Q: What chemical problem does this site pose?

A: The target, archaeal ribonuclease P protein component 2, offers hydrophobic side chains on helices and strands, bordered by lysines and exposed backbone. A binder has to cover the greasy parts while satisfying the polar groups around them. The structures and outcomes here all come from prediction, with no binding measured.

Q: The target sequence is: MAKKPSKRLKPVLPSLKEKKRYLVFEIISKSKIKQAAKLPEIFLKAVKNFIGELGTAGMGFRYLKENYTADMQRGMIRVNHNYVNELKSSLALIKEIERQPAIVKSVGVSGIIKKAKQKYLKEGEK

The starting 65-residue minibinder is: DEEKEFFKLRIENLKEVFDDIADKGKKGGKKEYKKALKILKKLEKNPNDKESKKEFQKALKALLQ

The two are predicted to dock like this:
């Protein structure tokens, strides 16, 4: 079965061609996550386990560390629009973080970063 | 106990992701959706079953194709 090769094997960087989506995640865990700076490494490992190295390269995964809120344990990942479901799936399959059981929930997705921040990351509201 | 309670939250999260994908997915996703629900029910009965988790991962991949 022939696939659309221009979507997977491109000479142009995906971020220059693909529409972006901003996924807000929440980590549910019994103890607060202490080393939030290591989250991108953990998430990328989960993505690679789910869709492999090639799929990960096409995903356009970009962790937006400046948006992490420790009180809610929420943060934001930028991803190419056609890989949102793969990202959601990869995060949902994470079993533990910092050697404790953890759930990485996808709180919401927006095509506009400002709307994602306002709706899902606004302090004192949620 | 705490492990069972946390596992219920994990199953709910997996179901939400699968529901979201199936709702936005292709016309033919109904069979894959029903298969995934059966796997989730097995996991509710036996939360530590690694084979059921692998089967769910396969069902997710099939739905995404």
């Amino acid at each position: 079965m022939a696939k659309k090769p221009s979507k997977r094997l491109k000479p142009v960087l995906p971020s220059l061609k693909e529409k972006k989506r901003y996924l807000v995640f929440e980590i549910i865990s019994k103890s607060k996550i202490k080393q939030a700076a290591k989250l991108p490494e953990i998430f990328l490992k989960a993505v690679k386990n789910f869709i492999g190295e090639l799929g990960t390269a096409g995903m356009g995964f970009r962790y937006l560390k400046e948006n992490y809120t420790a009180d809610m344990q929420r943060g934001m990942i930028r991803v190419n629009h056609n890989y949102v479901n793969e990202l959601k799936s990869s995060l949902a399959l994470i079993k533990e973080i910092e050697r404790q059981p953890a759930i990485v929930k996808s709180v919401g997705v927006s095509g506009i970063i400002k709307k994602a921040k306002q709706k899902y990351l606004k302090e004192g509201e949620k | 106990d705490e492990e069972k309670e946390f596992f219920k939250l994990r199953i709910e999260n997996l179901k939400e992701v699968f529901d979201d994908i199936a709702d936005k997915g292709k016309k033919g996703g109904k069979k894959e959706y029903k298969k995934a629900l059966k796997i989730l029910k097995k996991l509710e009965k036996n939360p530590n079953d690694k084979e059921s988790k692998k089967e769910f991962q396969k069902a997710l991949k099939a739905l995404l194709q």

How do they meet?

A: Binder helix 1 runs past the target's I103, A92 and K88, while helix 3 lies against its F50 and L93. Each round mutates the parent, the best binder so far.

Q: What does N13->H + K61->E do?

A: The pair is predicted to impair binding. H13 in helix 1 adds contact with target A92 but drops the hydrogen bond to V104's backbone. E61 in helix 3 still touches target F50 but cannot donate to its backbone as lysine did. Either loss could matter, and the parent stays.

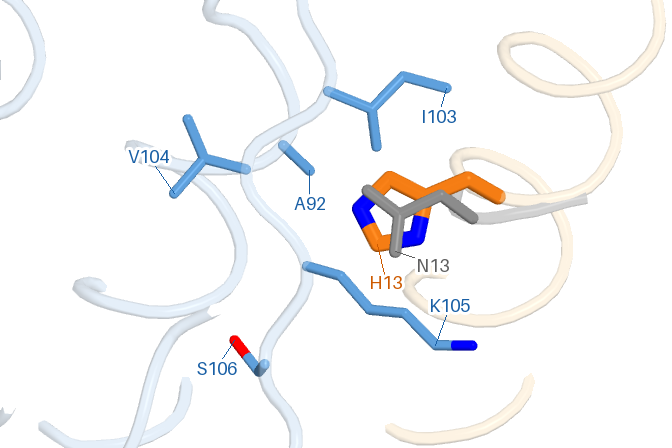
N13->H near target A92, I103 and V104, with the old side chain gray, the new one orange and target residues blue. Throughout, dashed lines are the polar contacts of just the one model drawn; the text counts only contacts that most of the models share.

Q: And E2->M?

A: Predicted binding hardly changes, so E2 stays. Methionine gives up a salt bridge from the start of helix 1 to target K30, suggesting that this peripheral charge pair contributes little.

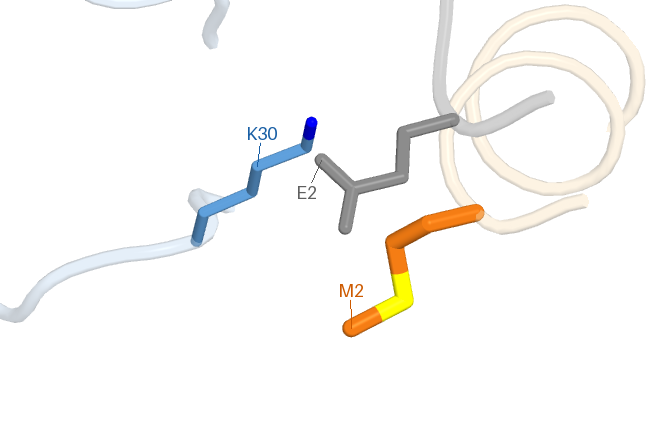
E2->M beside target K30.

Q: What about K53->S?

A: It is predicted to improve binding and becomes the parent. Either side chain at this helix 3 position only grazes target K95. Elsewhere, binder V17 and L60 gain contact with target A92 and L93, while R10 loses two backbone hydrogen bonds. Removing a positive charge near K95 may help, though the contacts don't settle it.

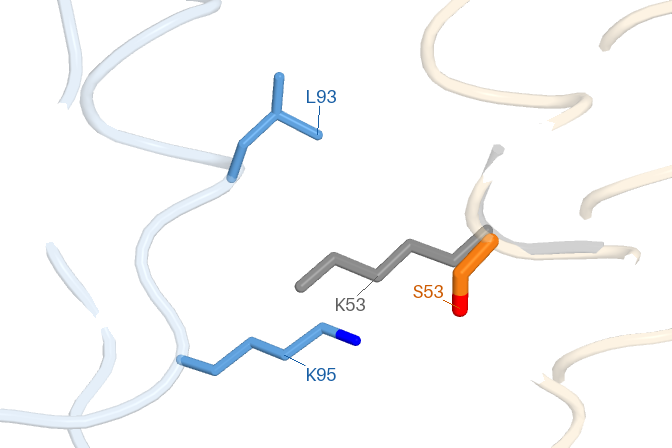
K53->S with target L93 and K95.

Q: How does F6->L + E16->D fare?

A: Binding is predicted to stay level, and neither is kept. In helix 1, F6 rested against target I28 and P101 through I103, whereas leucine only brushes that patch. The shorter D16 loses a faint contact with target K105. The aromatic ring seems dispensable.

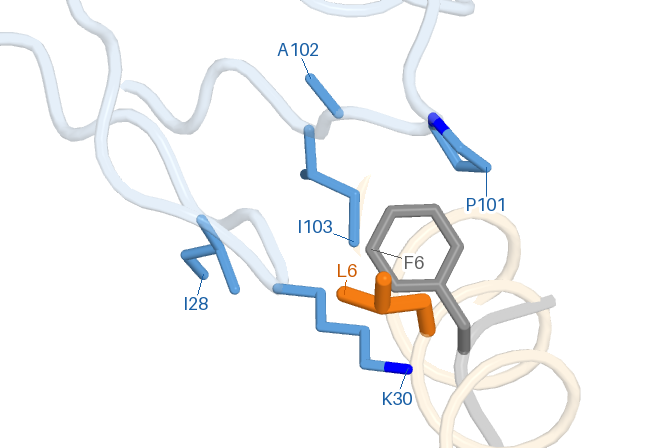
F6->L with target I28, P101 and I103.

Q: And F6->V + N13->Y?

A: Together they are predicted to improve binding, and both carry forward. V6 lets go of target I28 but retains P101 through I103. Y13 adds target A92 and hydrogen-bonds to the backbone of S106 instead of V104, a reach that suits its long, hydroxyl-tipped ring. Binder E3 and F7 now meet target P101, and Q57 bonds to N49's backbone, though V17 loses its packing. Neither mutation can take sole credit.

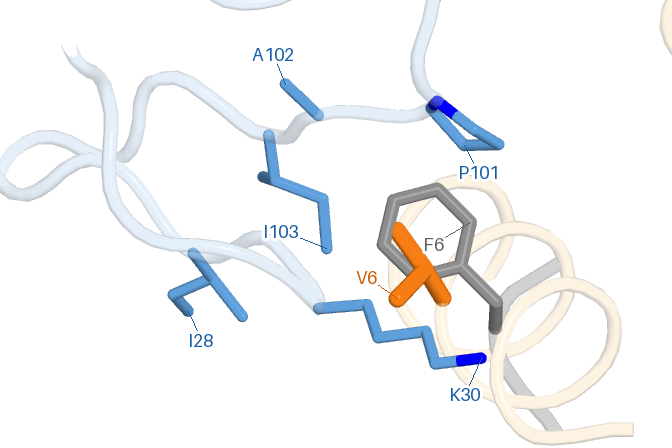
F6->V with target I28, P101, A102 and I103.

Q: What comes of N48->D + Q57->Y?

A: The prediction is impaired binding, so both are dropped. In a binder loop, D48 loses asparagine's hydrogen bond to target K95 despite its favorable charge. Y57 in helix 3 preserves glutamine's contacts, but nearby K61 loses its bond to target F50's backbone. Either mutation could be responsible.

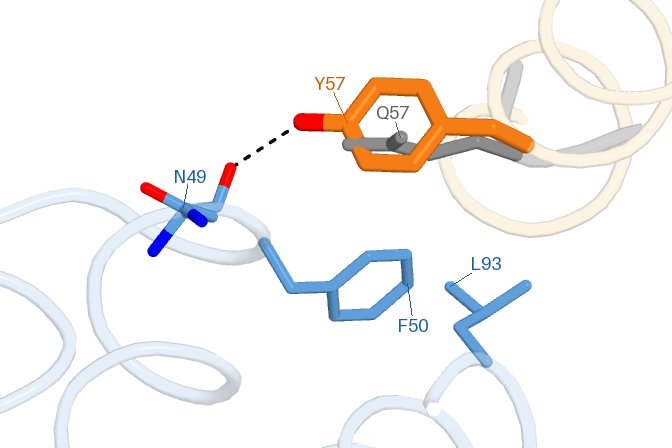
Q57->Y with target N49, F50 and L93.

Q: And Q57->Y + L64->Q?

A: These are predicted to impair binding severely, and are rejected. L64, at the end of helix 3, lay against target F50, N85 and E86. The variant has no reliable placement, so its contacts can't be read.

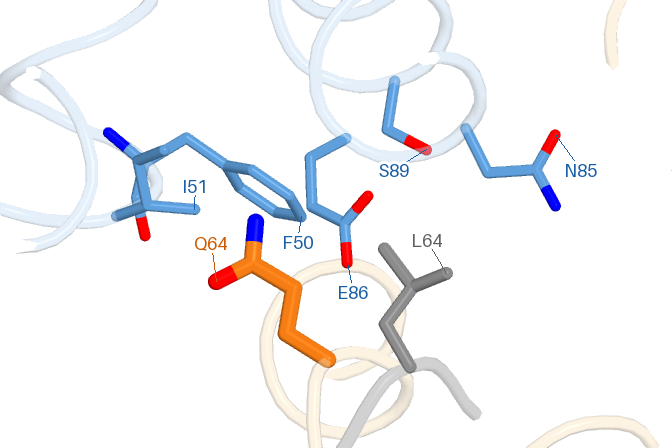
L64->Q, overlaid on the parent's pose, with target F50, N85 and E86.

Q: What does L64->Q do alone?

A: It too is predicted to impair binding severely, again leaving the pose uncertain, so this mutation suffices for the damage. A polar amide is probably a poor substitute for leucine against target F50's ring. L64 stays.

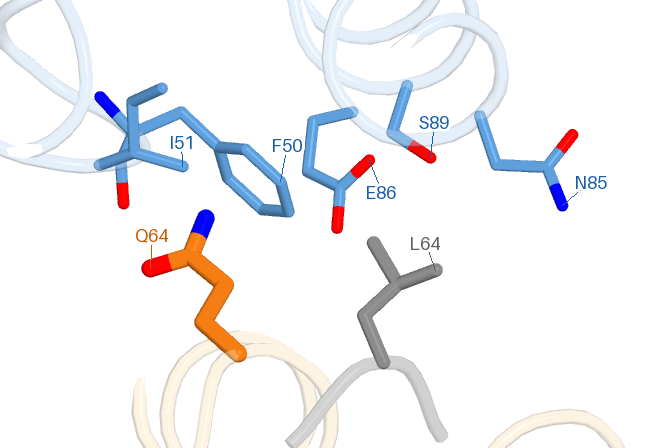
L64->Q, superimposed on the parent's pose, near target F50, I51 and S89.

Q: How about V17->L?

A: Predicted binding is essentially unchanged, and the parent stands. Valine in helix 1 only skimmed target S89 and A92, while the longer leucine reaches K88. Binder R10 also gains a bond to target A92's backbone, without evident benefit.

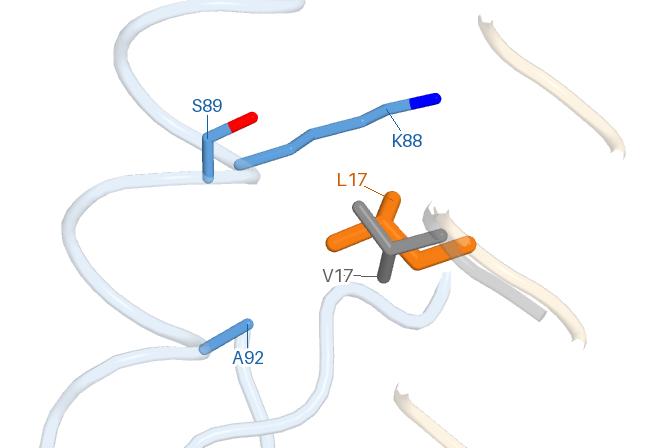
V17->L with target K88, S89 and A92.

Q: And Y13->H + N48->D?

A: The combination is predicted to impair binding and is discarded. H13 touches the same target side chains as tyrosine but bonds to V104's backbone instead of S106's. D48 loses target K95, and binder Q57 loses its bond to target N49. N48->D has now appeared in two setbacks, though never alone.

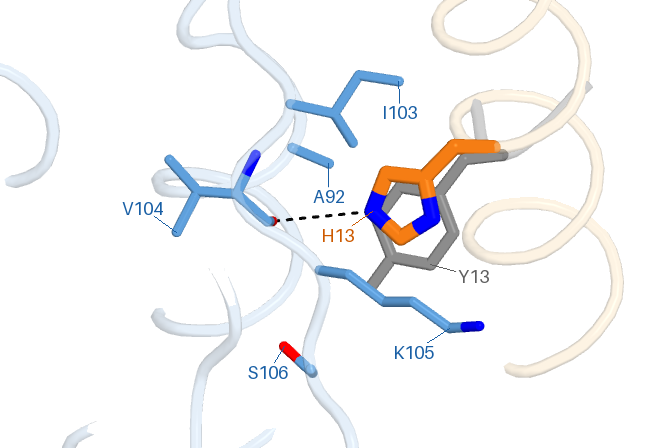
Y13->H with target V104, K105 and S106.

Q: What happens with E3->W?

A: The predicted effect on binding is negligible, so E3 remains. Early in helix 1, tryptophan spreads from target P101 onto E96, R99 and Q100. Covering this mostly polar rim apparently earns little.

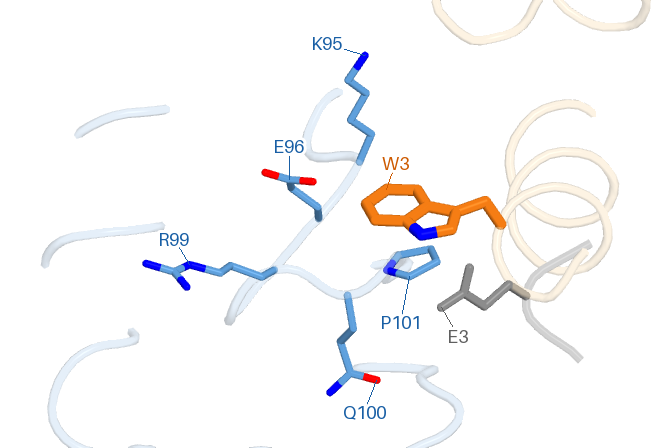
E3->W with target E96, R99, Q100 and P101.

Q: And Y13->R + L64->R?

A: They are predicted to impair binding heavily, and neither is kept. No dependable pose emerges. Charged side chains replace both the ring against target I103 and the leucine against F50. Losing L64 could be enough, judging by glutamine, but the effects aren't separated.

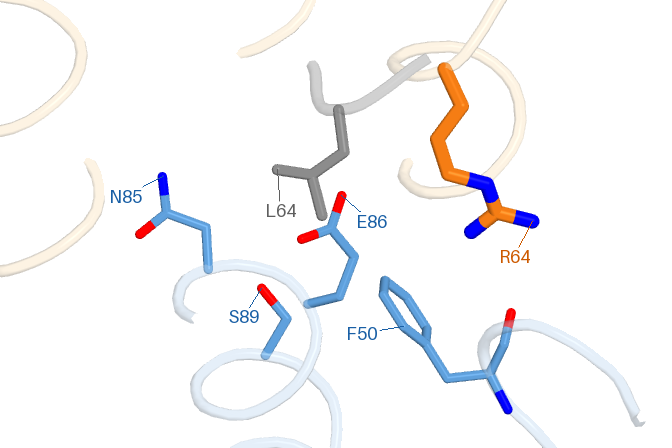
L64->R, laid onto the parent's pose, with target F50, N85 and E86.

Q: What about P47->Y?

A: Binding is predicted to be much the same, so P47 stays. From the binder loop, tyrosine leans on target K95, which proline scarcely reached. That gain may be offset as binder K24 nears the like-charged target K88 and V6 leaves target A102.

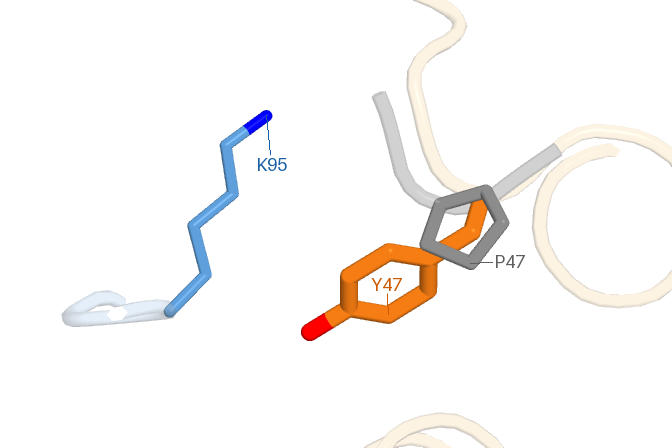
P47->Y beside target K95.

Q: And Y13->H + L64->Q?

A: This pairing is predicted to impair binding sharply and is set aside. H13 again trades target S106 for V104. Q64 touches target F50 and bonds to N49's backbone but leaves N85 and E86. The binder shifts, gaining contacts around target K88, S89 and L93 while E3 and V6 lose some of theirs. The new contacts evidently don't compensate.

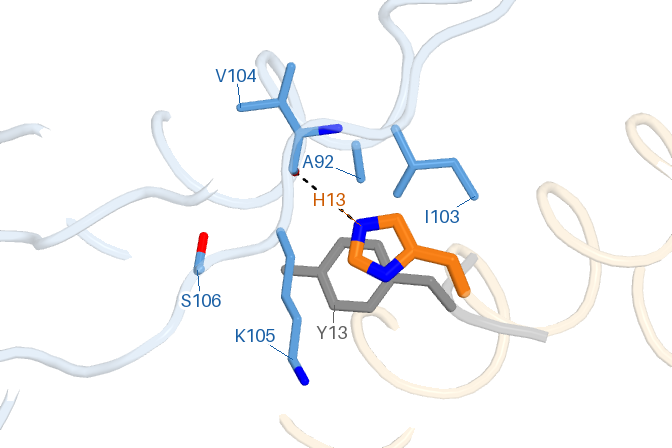
Y13->H with target A92, I103, V104 and S106.

Q: How does E2->Q + L60->Y turn out?

A: It is predicted to impair binding greatly, with no trustworthy pose, and the parent is retained. Q2 cannot form the salt bridge to target K30, but losing that was tolerated with methionine. Suspicion therefore falls on helix 3, where tyrosine may be too bulky or polar for L60's place against target F50 and L93.

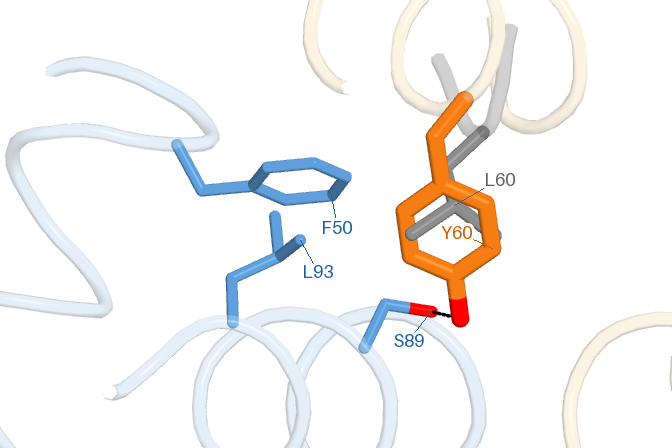
L60->Y with target F50, S89 and L93.

Q: And V17->L + F56->L?

A: These are predicted to improve binding and form the new parent. L17 again reaches target K88, and R10 bonds to A92's backbone. L56 in helix 3 touches target L93, as phenylalanine did, while binder V6, F7 and Y13 each shed a contact. Since V17->L alone was neutral, F56->L probably matters, by itself or in combination, though the contacts don't show why.

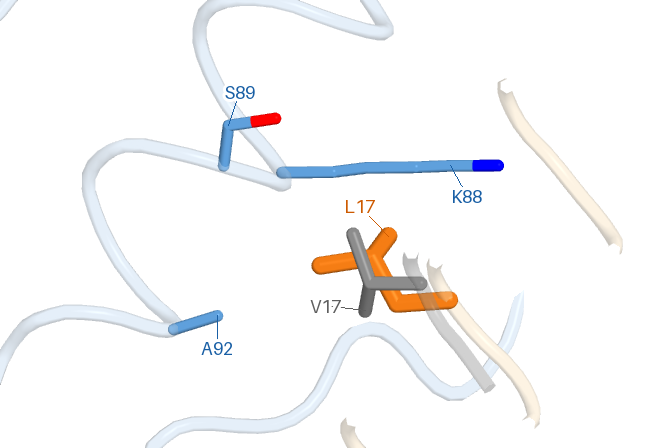
V17->L near target K88, S89 and A92.

Q: What does L9->F + L64->K do?

A: It is predicted to impair binding and is not adopted. Position 9 in helix 1 only grazes target I28 and I103 with either residue. K64 forms a salt bridge with target E86 but abandons F50 and N85, suggesting that the charge pair cannot replace leucine's packing.

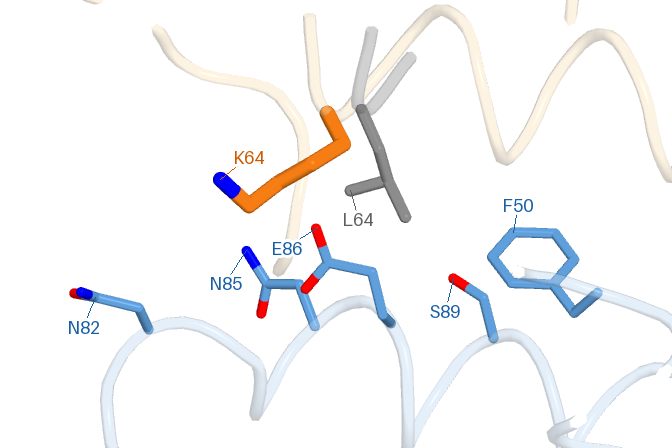
L64->K with target F50, N85 and E86.

Q: And L56->T + L64->A?

A: The two are predicted to impair binding, so both leucines stay. The small, polar T56 loses target L93. A64 keeps leucine's neighbors but offers them less surface. Binder Q57 and K61 also lose their backbone hydrogen bonds, consistent with a looser helix 3.

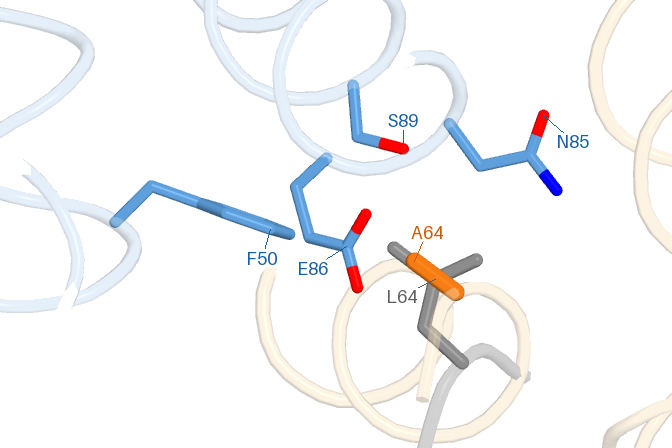
L64->A with target F50, N85, E86 and S89.

Q: Which design is best overall?

A: The one carrying F6->V + N13->Y + V17->L + K53->S + F56->L. It is predicted to improve binding greatly over the start, with a confidently modelled interface.

Its sequence is: DEEKEVFKLRIEYLKELFDDIADKGKKGGKKEYKKALKILKKLEKNPNDKESSKELQKALKALLQ

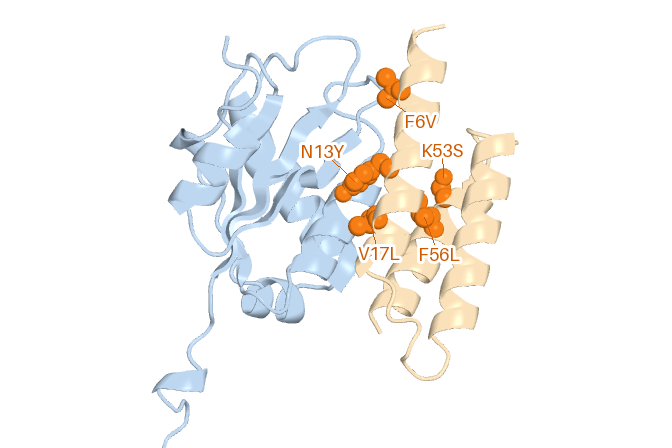
The final complex, with the target pale blue, the binder pale orange and side chains that differ from the start as orange spheres.

Q: What does this target want from a binder?

A: The predictions favor leucines at binder positions 56, 60 and 64, covering target F50 and L93, with Q57 and K61 hydrogen-bonding to the neighboring backbone. L64 has the clearest support, since every variant replacing it is predicted to impair binding.

Along helix 1, they favor a compact V6 against target P101 and I103, paired with a Y13 that reaches S106's backbone. R10 bonds to the backbone of target A92, while L17 and D20 meet K88 through packing and charge. Off that helix, serine is preferred to lysine at 53, and N48 is worth keeping.

They argue against polar or charged residues at 64 and, less directly, tyrosine at 60 or histidine at 13. Extra aromatic bulk at the rim, at 3 or 47, brings no predicted gain.